Nanobody variants against a Streptomyces colicin immunity domain

The target is a colicin immunity domain-containing protein from Streptomyces: MNDKAARPRHWKTAREVPEGSGAGMQLDLMRRLSRAEIRPGRFAKQWLDARRKALNEGERIGDHLCRALNQVFYALDEYAIDPAFREDGDTTDAELLDIVNRTLARIDGTGMK

The starting binder is a nanobody of 124 residues: ELQLVESGGGLVQAGGSLTVSCAASGRTISGITLGWSRQAPGKERELVAGISFAGRTYYADSVKGRFTISRDNAKNTLYLQMNSLKPEDTAMYYCAARTFGVSLKKLGEAAEYWGQGTQVTVSG

Modelled complex:
């Protein structure tokens, strides 16, 4: 029997997000960056790929988590992965790390969604 | 591969308005930085507007306040609304794209994909 509806990919909080989901990969990558287990440039590329997976698979997350992940997305929007196209004023590696750490603190430290 | 096809160019009176479109195919534009460049005869190519994958925008000083760039990821289409057109806006308008983040000011140099262009001619 292969006609069962796919389960909705809707999660309100980070605790509910499966590790294998696009959102789960985004969270894992942020924690790895925070622990210096991945370099910022590779983080940026893989995190954006995980975001595309989330979008392609129709994932929905709670508003608080969504806004938190969007902050990383906006930071990466100004972070040129290719050094040849970087300009003064672009997000630096240190600024990206700071934004990721503050975002993780919001996700983990508020005790709310 | 991503392909870009512009449309909507034409002849318009000075002070008029025109919308040009760029239809993307081959892959979704989600996560892609997009923009419009133009080139008039005898002039250098100029990036006139850019829009990042997060929705941030850039406009050249020559068009700021008159042109609006937008994207519709569901329709896989980029737009440029051009208002208060002037004869000096006459040019071939090209759609440009780059995967991942780039400084929007650098999009003209960094673009990986280009359309064939659509002609905009402003008379009067």
């Amino acid at each position: 029997m292969n006609d069962k509806a796919a389960r909705p990919r809707h999660w309100k909080t980070a605790r509910e997000v499966p590790e294998g989901s696009g959102a789960g990969m985004q969270l894992d990558l942020m924690r790895r960056l925070s622990r210096a287990e991945i370099r910022p440039g590779r983080f940026a590329k893989q995190w954006l790929d995980a975001r595309r997976k989330a979008l392609n698979e129709g994932e929905r997350i709670g508003d608080h988590l969504c806004r938190a992940l969007n902050q990383v997305f906006y930071a990466l929007d100004e972070y040129a992965i290719d050094p040849a196209f970087r300009e003064d004023g672009d997000t630096t590696d240190a600024e990206l790390l700071d934004i990721v750490n503050r975002t993780l603190a919001r996700i983990d430290g508020t005790g709310m969604k | 591969e991503l392909q870009l096809v512009e449309s909507g160019g034409g002849l318009v009176q000075a002070g008029g308005s025109l919308t040009v479109s760029c239809a993307a195919s081959g892959r979704t534009i989600s996560g892609i930085t997009l923009g419009w460049s133009r080139q008039a005869p005898g002039k250098e190519r100029e990036l006139v507007a850019g829009i990042s994958f997060a929705g941030r925008t850039y406009y050249a000083d020559s068009v700021k306040g008159r042109f609006t760039i937008s994207r519709d990821n569901a329709k896989n289409t980029l737009y440029l609304q051009m208002n208060s057109l002037k004869p000096e806006d006459t040019a071939m308008y090209y759609c440009a794209a780059r995967t991942f983040g780039v400084s929007l000011k650098k999009l003209g140099e960094a673009a990986e994909y280009w359309g064939q262009g659509t002609q905009v001619t402003v008379s009067g």

The site on the target has a largely basic helical stretch from Lys45 to Asn56, a helical patch around Phe73 and Asp77, and an acidic loop carrying Ile81, Phe85, Glu87 and Asp90. At the start, the binder's CDR1 loop lies beside the basic stretch, CDR2 surrounds target Asp77, and CDR3 reaches from target Lys45 to the acidic loop. Numbering is sequential along each chain, with no antibody scheme. All structures and binding outcomes here are computed predictions, not measurements.

Each variant is compared with the template, the best design so far.

Problem: Does S30D, in CDR1, give the target a stronger partner than the starting design?

Solution: Yes, a stronger partner is predicted. Binder Ser30 only grazes target Arg52, whereas the aspartate forms a salt bridge with target Arg51 and rests against Leu55. Binder Arg27 and Thr28 also settle against target Arg52. A negative charge probably suits this basic stretch, and the variant becomes the template.

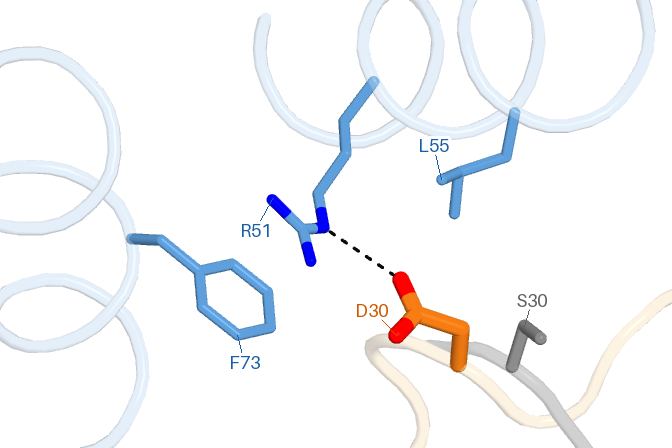
S30D beside target Arg51, Leu55 and Phe73, with the old side chain gray, the new one orange and target residues blue. Here and below, any dashes link polar atoms that lie close in one sampled model; the description keeps to bonds found in a majority of the models.

Problem: Does the K106N variant bind more tightly than the template?

Solution: No, far less tightly, by prediction. Lys106 in CDR3 lies against target Phe85 and Glu87. With asparagine, the binder cannot be placed reliably, so its contacts are unknown. The acidic loop may need a long, positive side chain here.

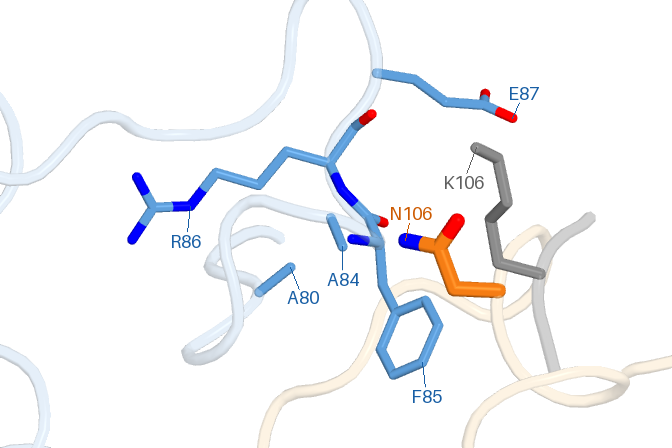
K106N laid onto the template's pose, with target Ala80, Ala84, Phe85, Arg86 and Glu87.

Problem: Does S103D weaken binding?

Solution: Yes, predicted binding falls sharply. Ser103 in CDR3 touches target Glu87, and the aspartate variant has no dependable bound structure. Repulsion from target Glu87 and Asp90 is a plausible cause.

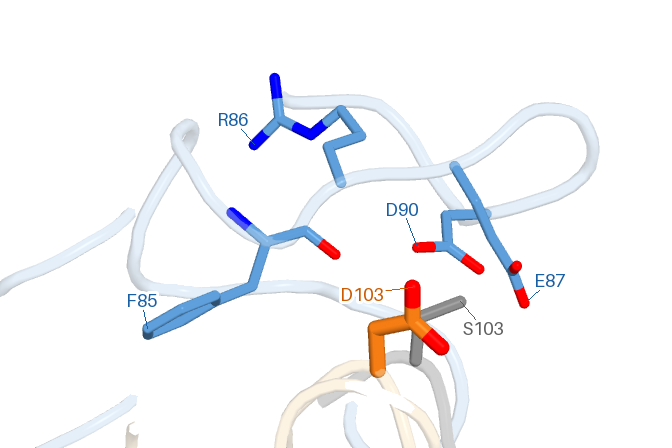
S103D with target Phe85, Arg86, Glu87 and Asp90.

Problem: Does F100G make a stronger partner for the target?

Solution: Yes, a much stronger one in the model. Phe100 in CDR3 presses against target Lys45 and Ile81, while glycine just brushes target Leu48 and Ile81. Binder Lys106 gains a salt bridge with target Glu87. Removing the ring may let the loop seat better, and F100G joins the template.

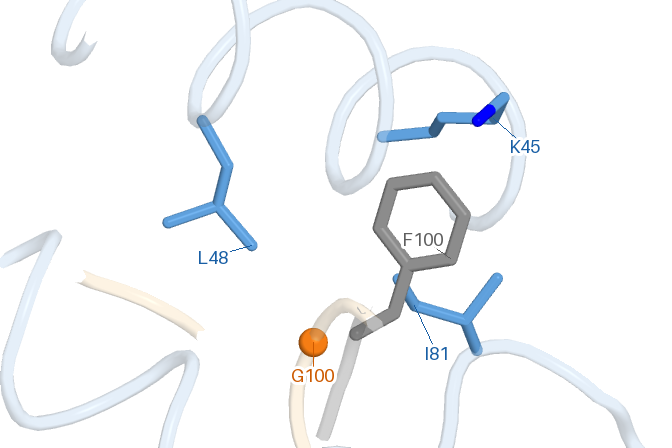
F100G with target Lys45, Leu48 and Ile81.

Problem: Does the E109A variant hold the target more tightly?

Solution: No, it is expected to bind about as tightly. Glutamate and alanine both only skim target Phe85, so this CDR3 side chain seems to contribute little. The template keeps Glu109.

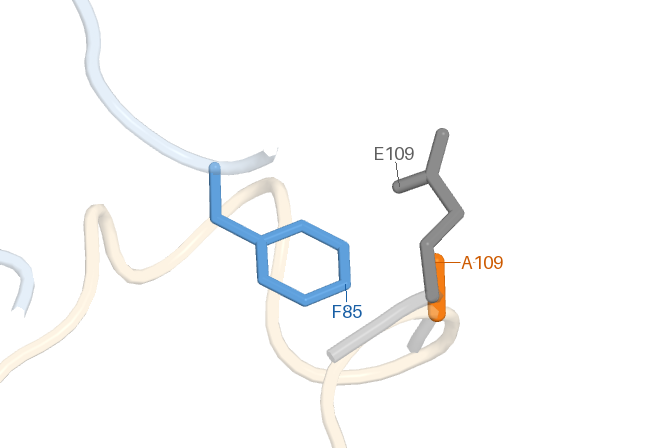
E109A with target Phe85.

Problem: Does F53Y weaken binding?

Solution: No, modelled binding looks unaffected. Phe53 in CDR2 nestles against target Phe73, Leu76 and Asp77. Tyrosine keeps much of that packing and adds hydrogen bonds to the backbone of those residues, which may only repay the cost of taking its hydroxyl out of water. Phenylalanine stays.

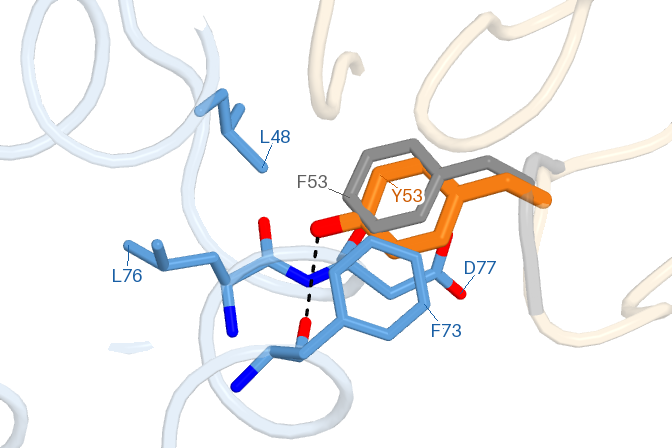
F53Y with target Leu48, Phe73, Leu76 and Asp77.

Problem: Does G100P give the target a stronger partner?

Solution: No, a far weaker one is predicted. Proline turns glycine's faint touch on target Leu48 into packing, and binder Gly101 and Ser103 gain backbone hydrogen bonds to the target loop. These gains do not explain the result. Perhaps proline's rigid backbone strains CDR3.

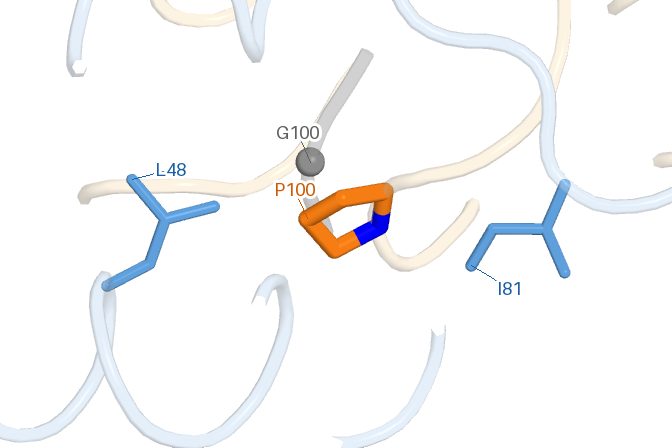
G100P with target Leu48 and Ile81.

Problem: Does the G101R variant bind more tightly than the template?

Solution: No, it is computed to bind less tightly. Where CDR3's Gly101 makes only light contact, arginine lies along target Asp77 to Ala80 and forms salt bridges with Glu87 and Asp90. Binder Lys106, however, loses its packing and salt bridge with target Glu87, suggesting that the positive side chains compete.

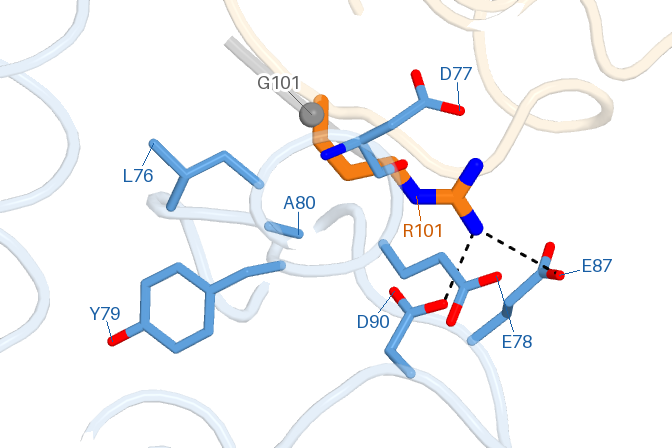
G101R with target Leu76 through Ala80, Glu87 and Asp90.

Problem: Does G100A weaken binding?

Solution: Yes, it is predicted to. Alanine rests on target Ile81, which glycine hardly reaches. Since even a methyl group is unfavorable, glycine's backbone freedom may matter more than contact here.

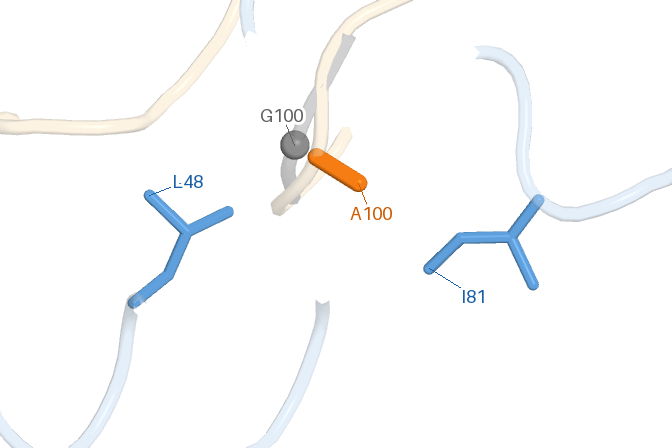
G100A with target Leu48 and Ile81.

Problem: Does G100W make a stronger partner than the template?

Solution: No, a much weaker one in the model. Tryptophan covers target Lys45, Leu48 and Ile81, and binder Ser103 gains hydrogen bonds to the acidic loop. The added contacts again fail to explain the outcome, but like phenylalanine, proline and alanine, tryptophan may hinder a loop shape that glycine allows.

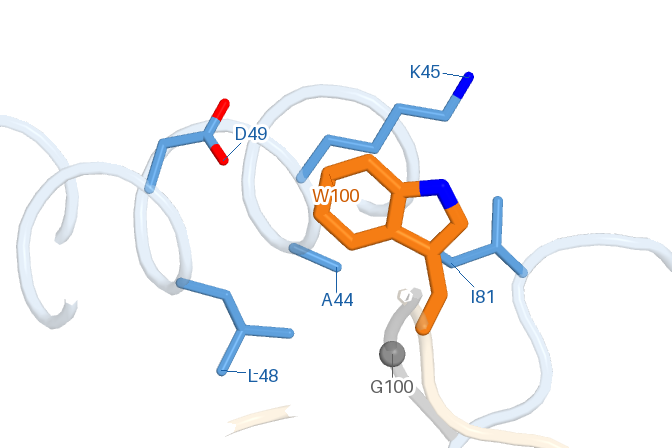
G100W with target Ala44, Lys45, Leu48, Asp49 and Ile81.

Problem: Does the R98K+T99D variant bind more tightly?

Solution: Yes, tighter binding is predicted. In CDR3, Thr99 has no lasting target contact, while Asp99 forms salt bridges with target Lys45 and Arg52, despite lying near Asp49. Binder position 98 makes only slight contact either way. In CDR1, Thr28 and Asp30 gain backbone hydrogen bonds to target Arg52, and Thr28 also bonds to target Asn56. Charge pairing is a likely contributor, but neither substitution is tested alone. Both enter the template.

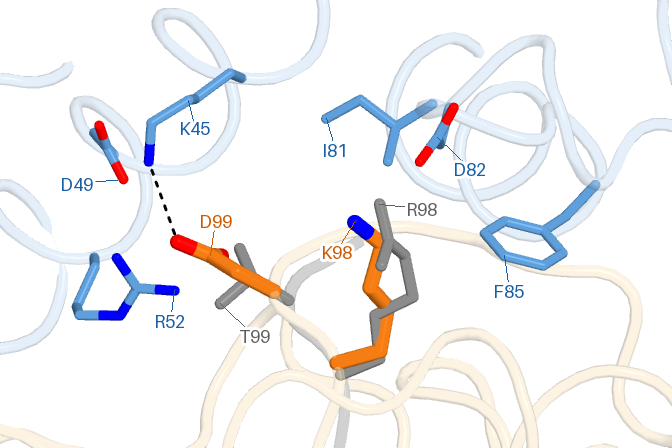
R98K+T99D with target Lys45, Asp49, Arg52, Ile81, Asp82 and Phe85.

Problem: Does F53Y weaken binding on this template?

Solution: Yes, computed binding is weaker. Tyrosine again bonds to the target backbone, but lacks phenylalanine's packing against target Leu48 and Leu76. Binder Thr28 also loses its hydrogen bonds to target Arg52 and Asn56. A substitution that is neutral in one background can be costly in another.

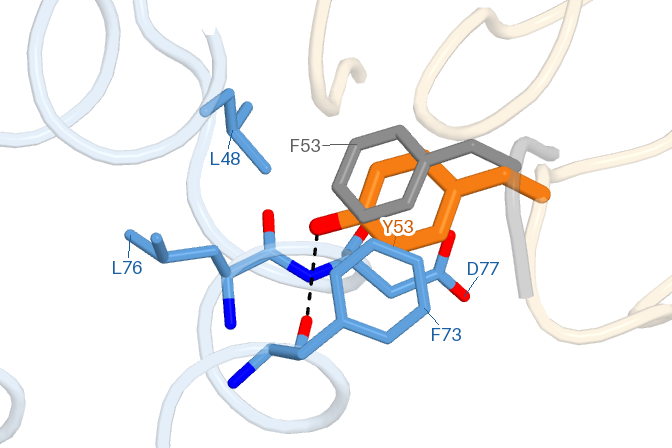
F53Y with target Leu48, Phe73, Leu76 and Asp77.

Problem: Does R27Q give the target a stronger partner?

Solution: No, an equivalent one is expected. Arg27 in CDR1 puts a positive charge near target Arg52, and neutral glutamine lies against that residue instead. Any relief may be offset by the loss of binder Thr28's hydrogen bonds. The template keeps Arg27.

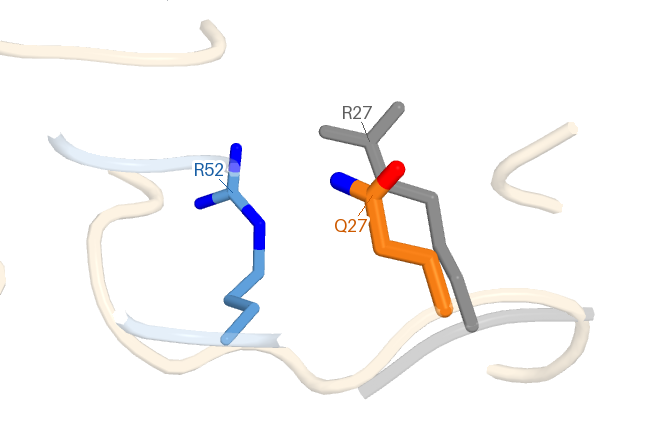
R27Q with target Arg52.

Problem: Does the R27L+I32P variant bind more tightly?

Solution: No, far less tightly in the prediction. Leucine leans on target Arg52, which binder position 32 only grazes before and after. Binder Lys98 gains a salt bridge with target Asp82, but the hydrogen bonds from binder Thr28 and the Asp30 backbone disappear. Proline might distort CDR1, though the effects of the two substitutions cannot be separated.

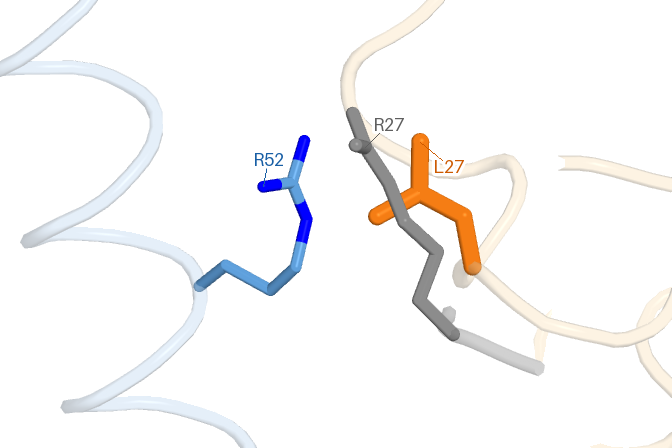
R27L with target Arg52.

Problem: Does R27S weaken binding?

Solution: No, predicted binding is about the same. Serine removes the like charge and scarcely meets target Arg52, while binder Thr28 trades its hydrogen bonds for packing. Binder position 27 seems tolerant of polar replacements, and the template is unchanged.

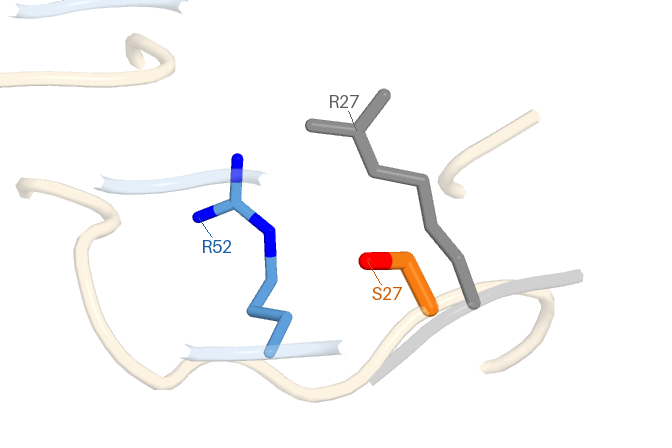
R27S with target Arg52.

Problem: Does G31D make a stronger partner for the target?

Solution: No, the modelled partner is far weaker. Gly31 in CDR1 lightly touches target Leu48 and Arg52. Aspartate forms a salt bridge with that arginine, but binder Thr28 and Asp30 lose their backbone bonds to it, and the bond to target Asn56 goes too. The added side chain probably disturbs how CDR1 fits.

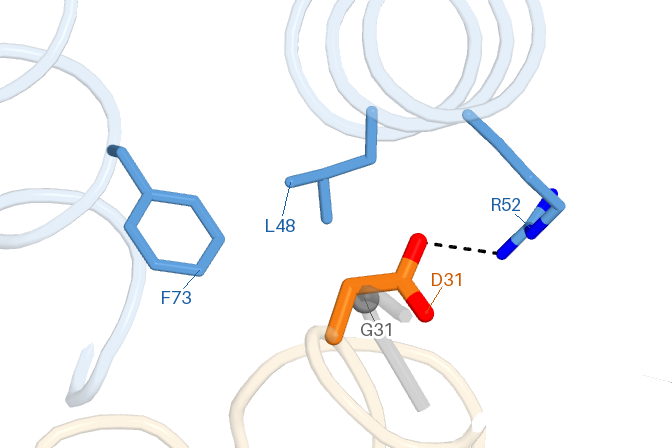
G31D with target Leu48, Arg52 and Phe73.

Problem: Does the G101M variant bind more tightly than the template?

Solution: No, it is predicted to bind much less tightly. Methionine keeps glycine's backbone hydrogen bond with target Ile81 and adds packing from Asp77 to Ala80. Elsewhere, binder Thr28 loses its hydrogen bonds and binder Glu109 its packing against target Phe85. As with arginine, making room for a long side chain may unsettle other contacts.

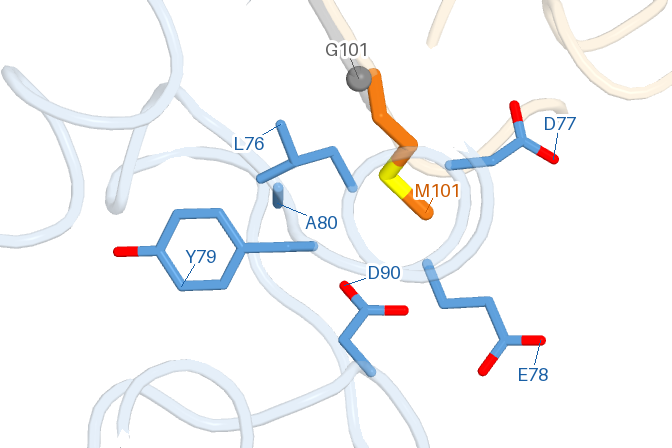
G101M with target Leu76 through Ala80 and Asp90.

Problem: Does A54T weaken binding?

Solution: No, computed binding looks unaffected. Ala54 in CDR2 sits against target Tyr74 and Asp77. Threonine keeps these contacts, reaches target Phe73 and adds a hydrogen bond to Asp77. Losing binder Thr28's hydrogen bonds may cancel the gain, and alanine stays.

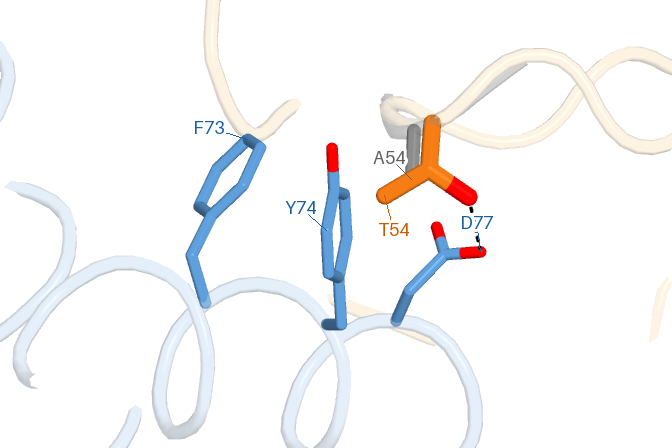
A54T with target Phe73, Tyr74 and Asp77.

Problem: Does F53I give the target a stronger partner?

Solution: No, an equivalent one is predicted. Isoleucine preserves the packing against target Leu48, Phe73 and Asp77, though not Leu76. Several polar contacts with target Arg52 give way to packing. Binder position 53 apparently does not need an aromatic ring, but the template keeps its phenylalanine.

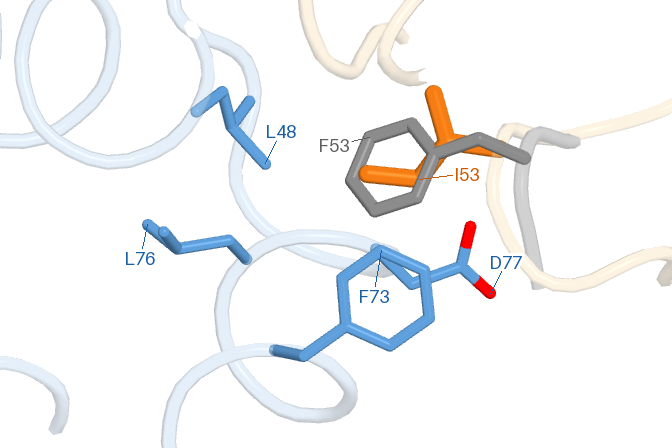
F53I with target Leu48, Phe73, Leu76 and Asp77.

The best design overall carries S30D+R98K+T99D+F100G: ELQLVESGGGLVQAGGSLTVSCAASGRTIDGITLGWSRQAPGKERELVAGISFAGRTYYADSVKGRFTISRDNAKNTLYLQMNSLKPEDTAMYYCAAKDGGVSLKKLGEAAEYWGQGTQVTVSG

It is predicted to bind far better than the starting design, and its interface is modelled with confidence.

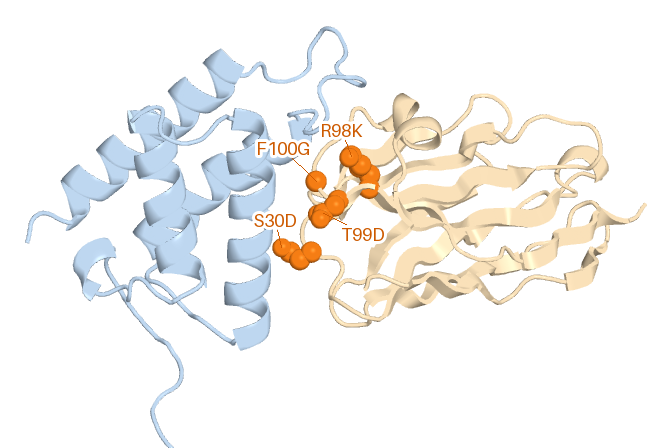
The whole final complex, with the target pale blue, the binder pale orange and the side chains that differ from the start as orange spheres.

The predictions favor a binder whose charges follow the target's. Facing the basic helix, that means aspartate at binder position 30 and at 99, the latter tested only with Lys98. In the final complex, binder Asp99 pairs with target Lys45 and Arg52, while the backbones of binder Thr28 and Asp30 bond to that same arginine. Facing the acidic loop, they favor a small, neutral Ser103 and a positive Lys106 beside target Glu87, with binder Lys106 and Ala110 against target Phe85.

Between these regions, binder Ser52, Arg56 and the backbone at 53 and 54 hold target Asp77, although Ser52 and Arg56 are never varied. Binder position 53 does well with hydrophobic phenylalanine or isoleucine, and 54 with alanine or threonine. Binder positions 27 and 109 allow some latitude.

The predictions also favor glycine at binder positions 31, 100 and 101, where every alternative tried fares worse despite adding contacts. They argue against an acid at 103, asparagine at 106, tyrosine at 53 in the final background, and the R27L+I32P pair. On this target, a new contact appears worthwhile only if the binder's loops can still fit around it.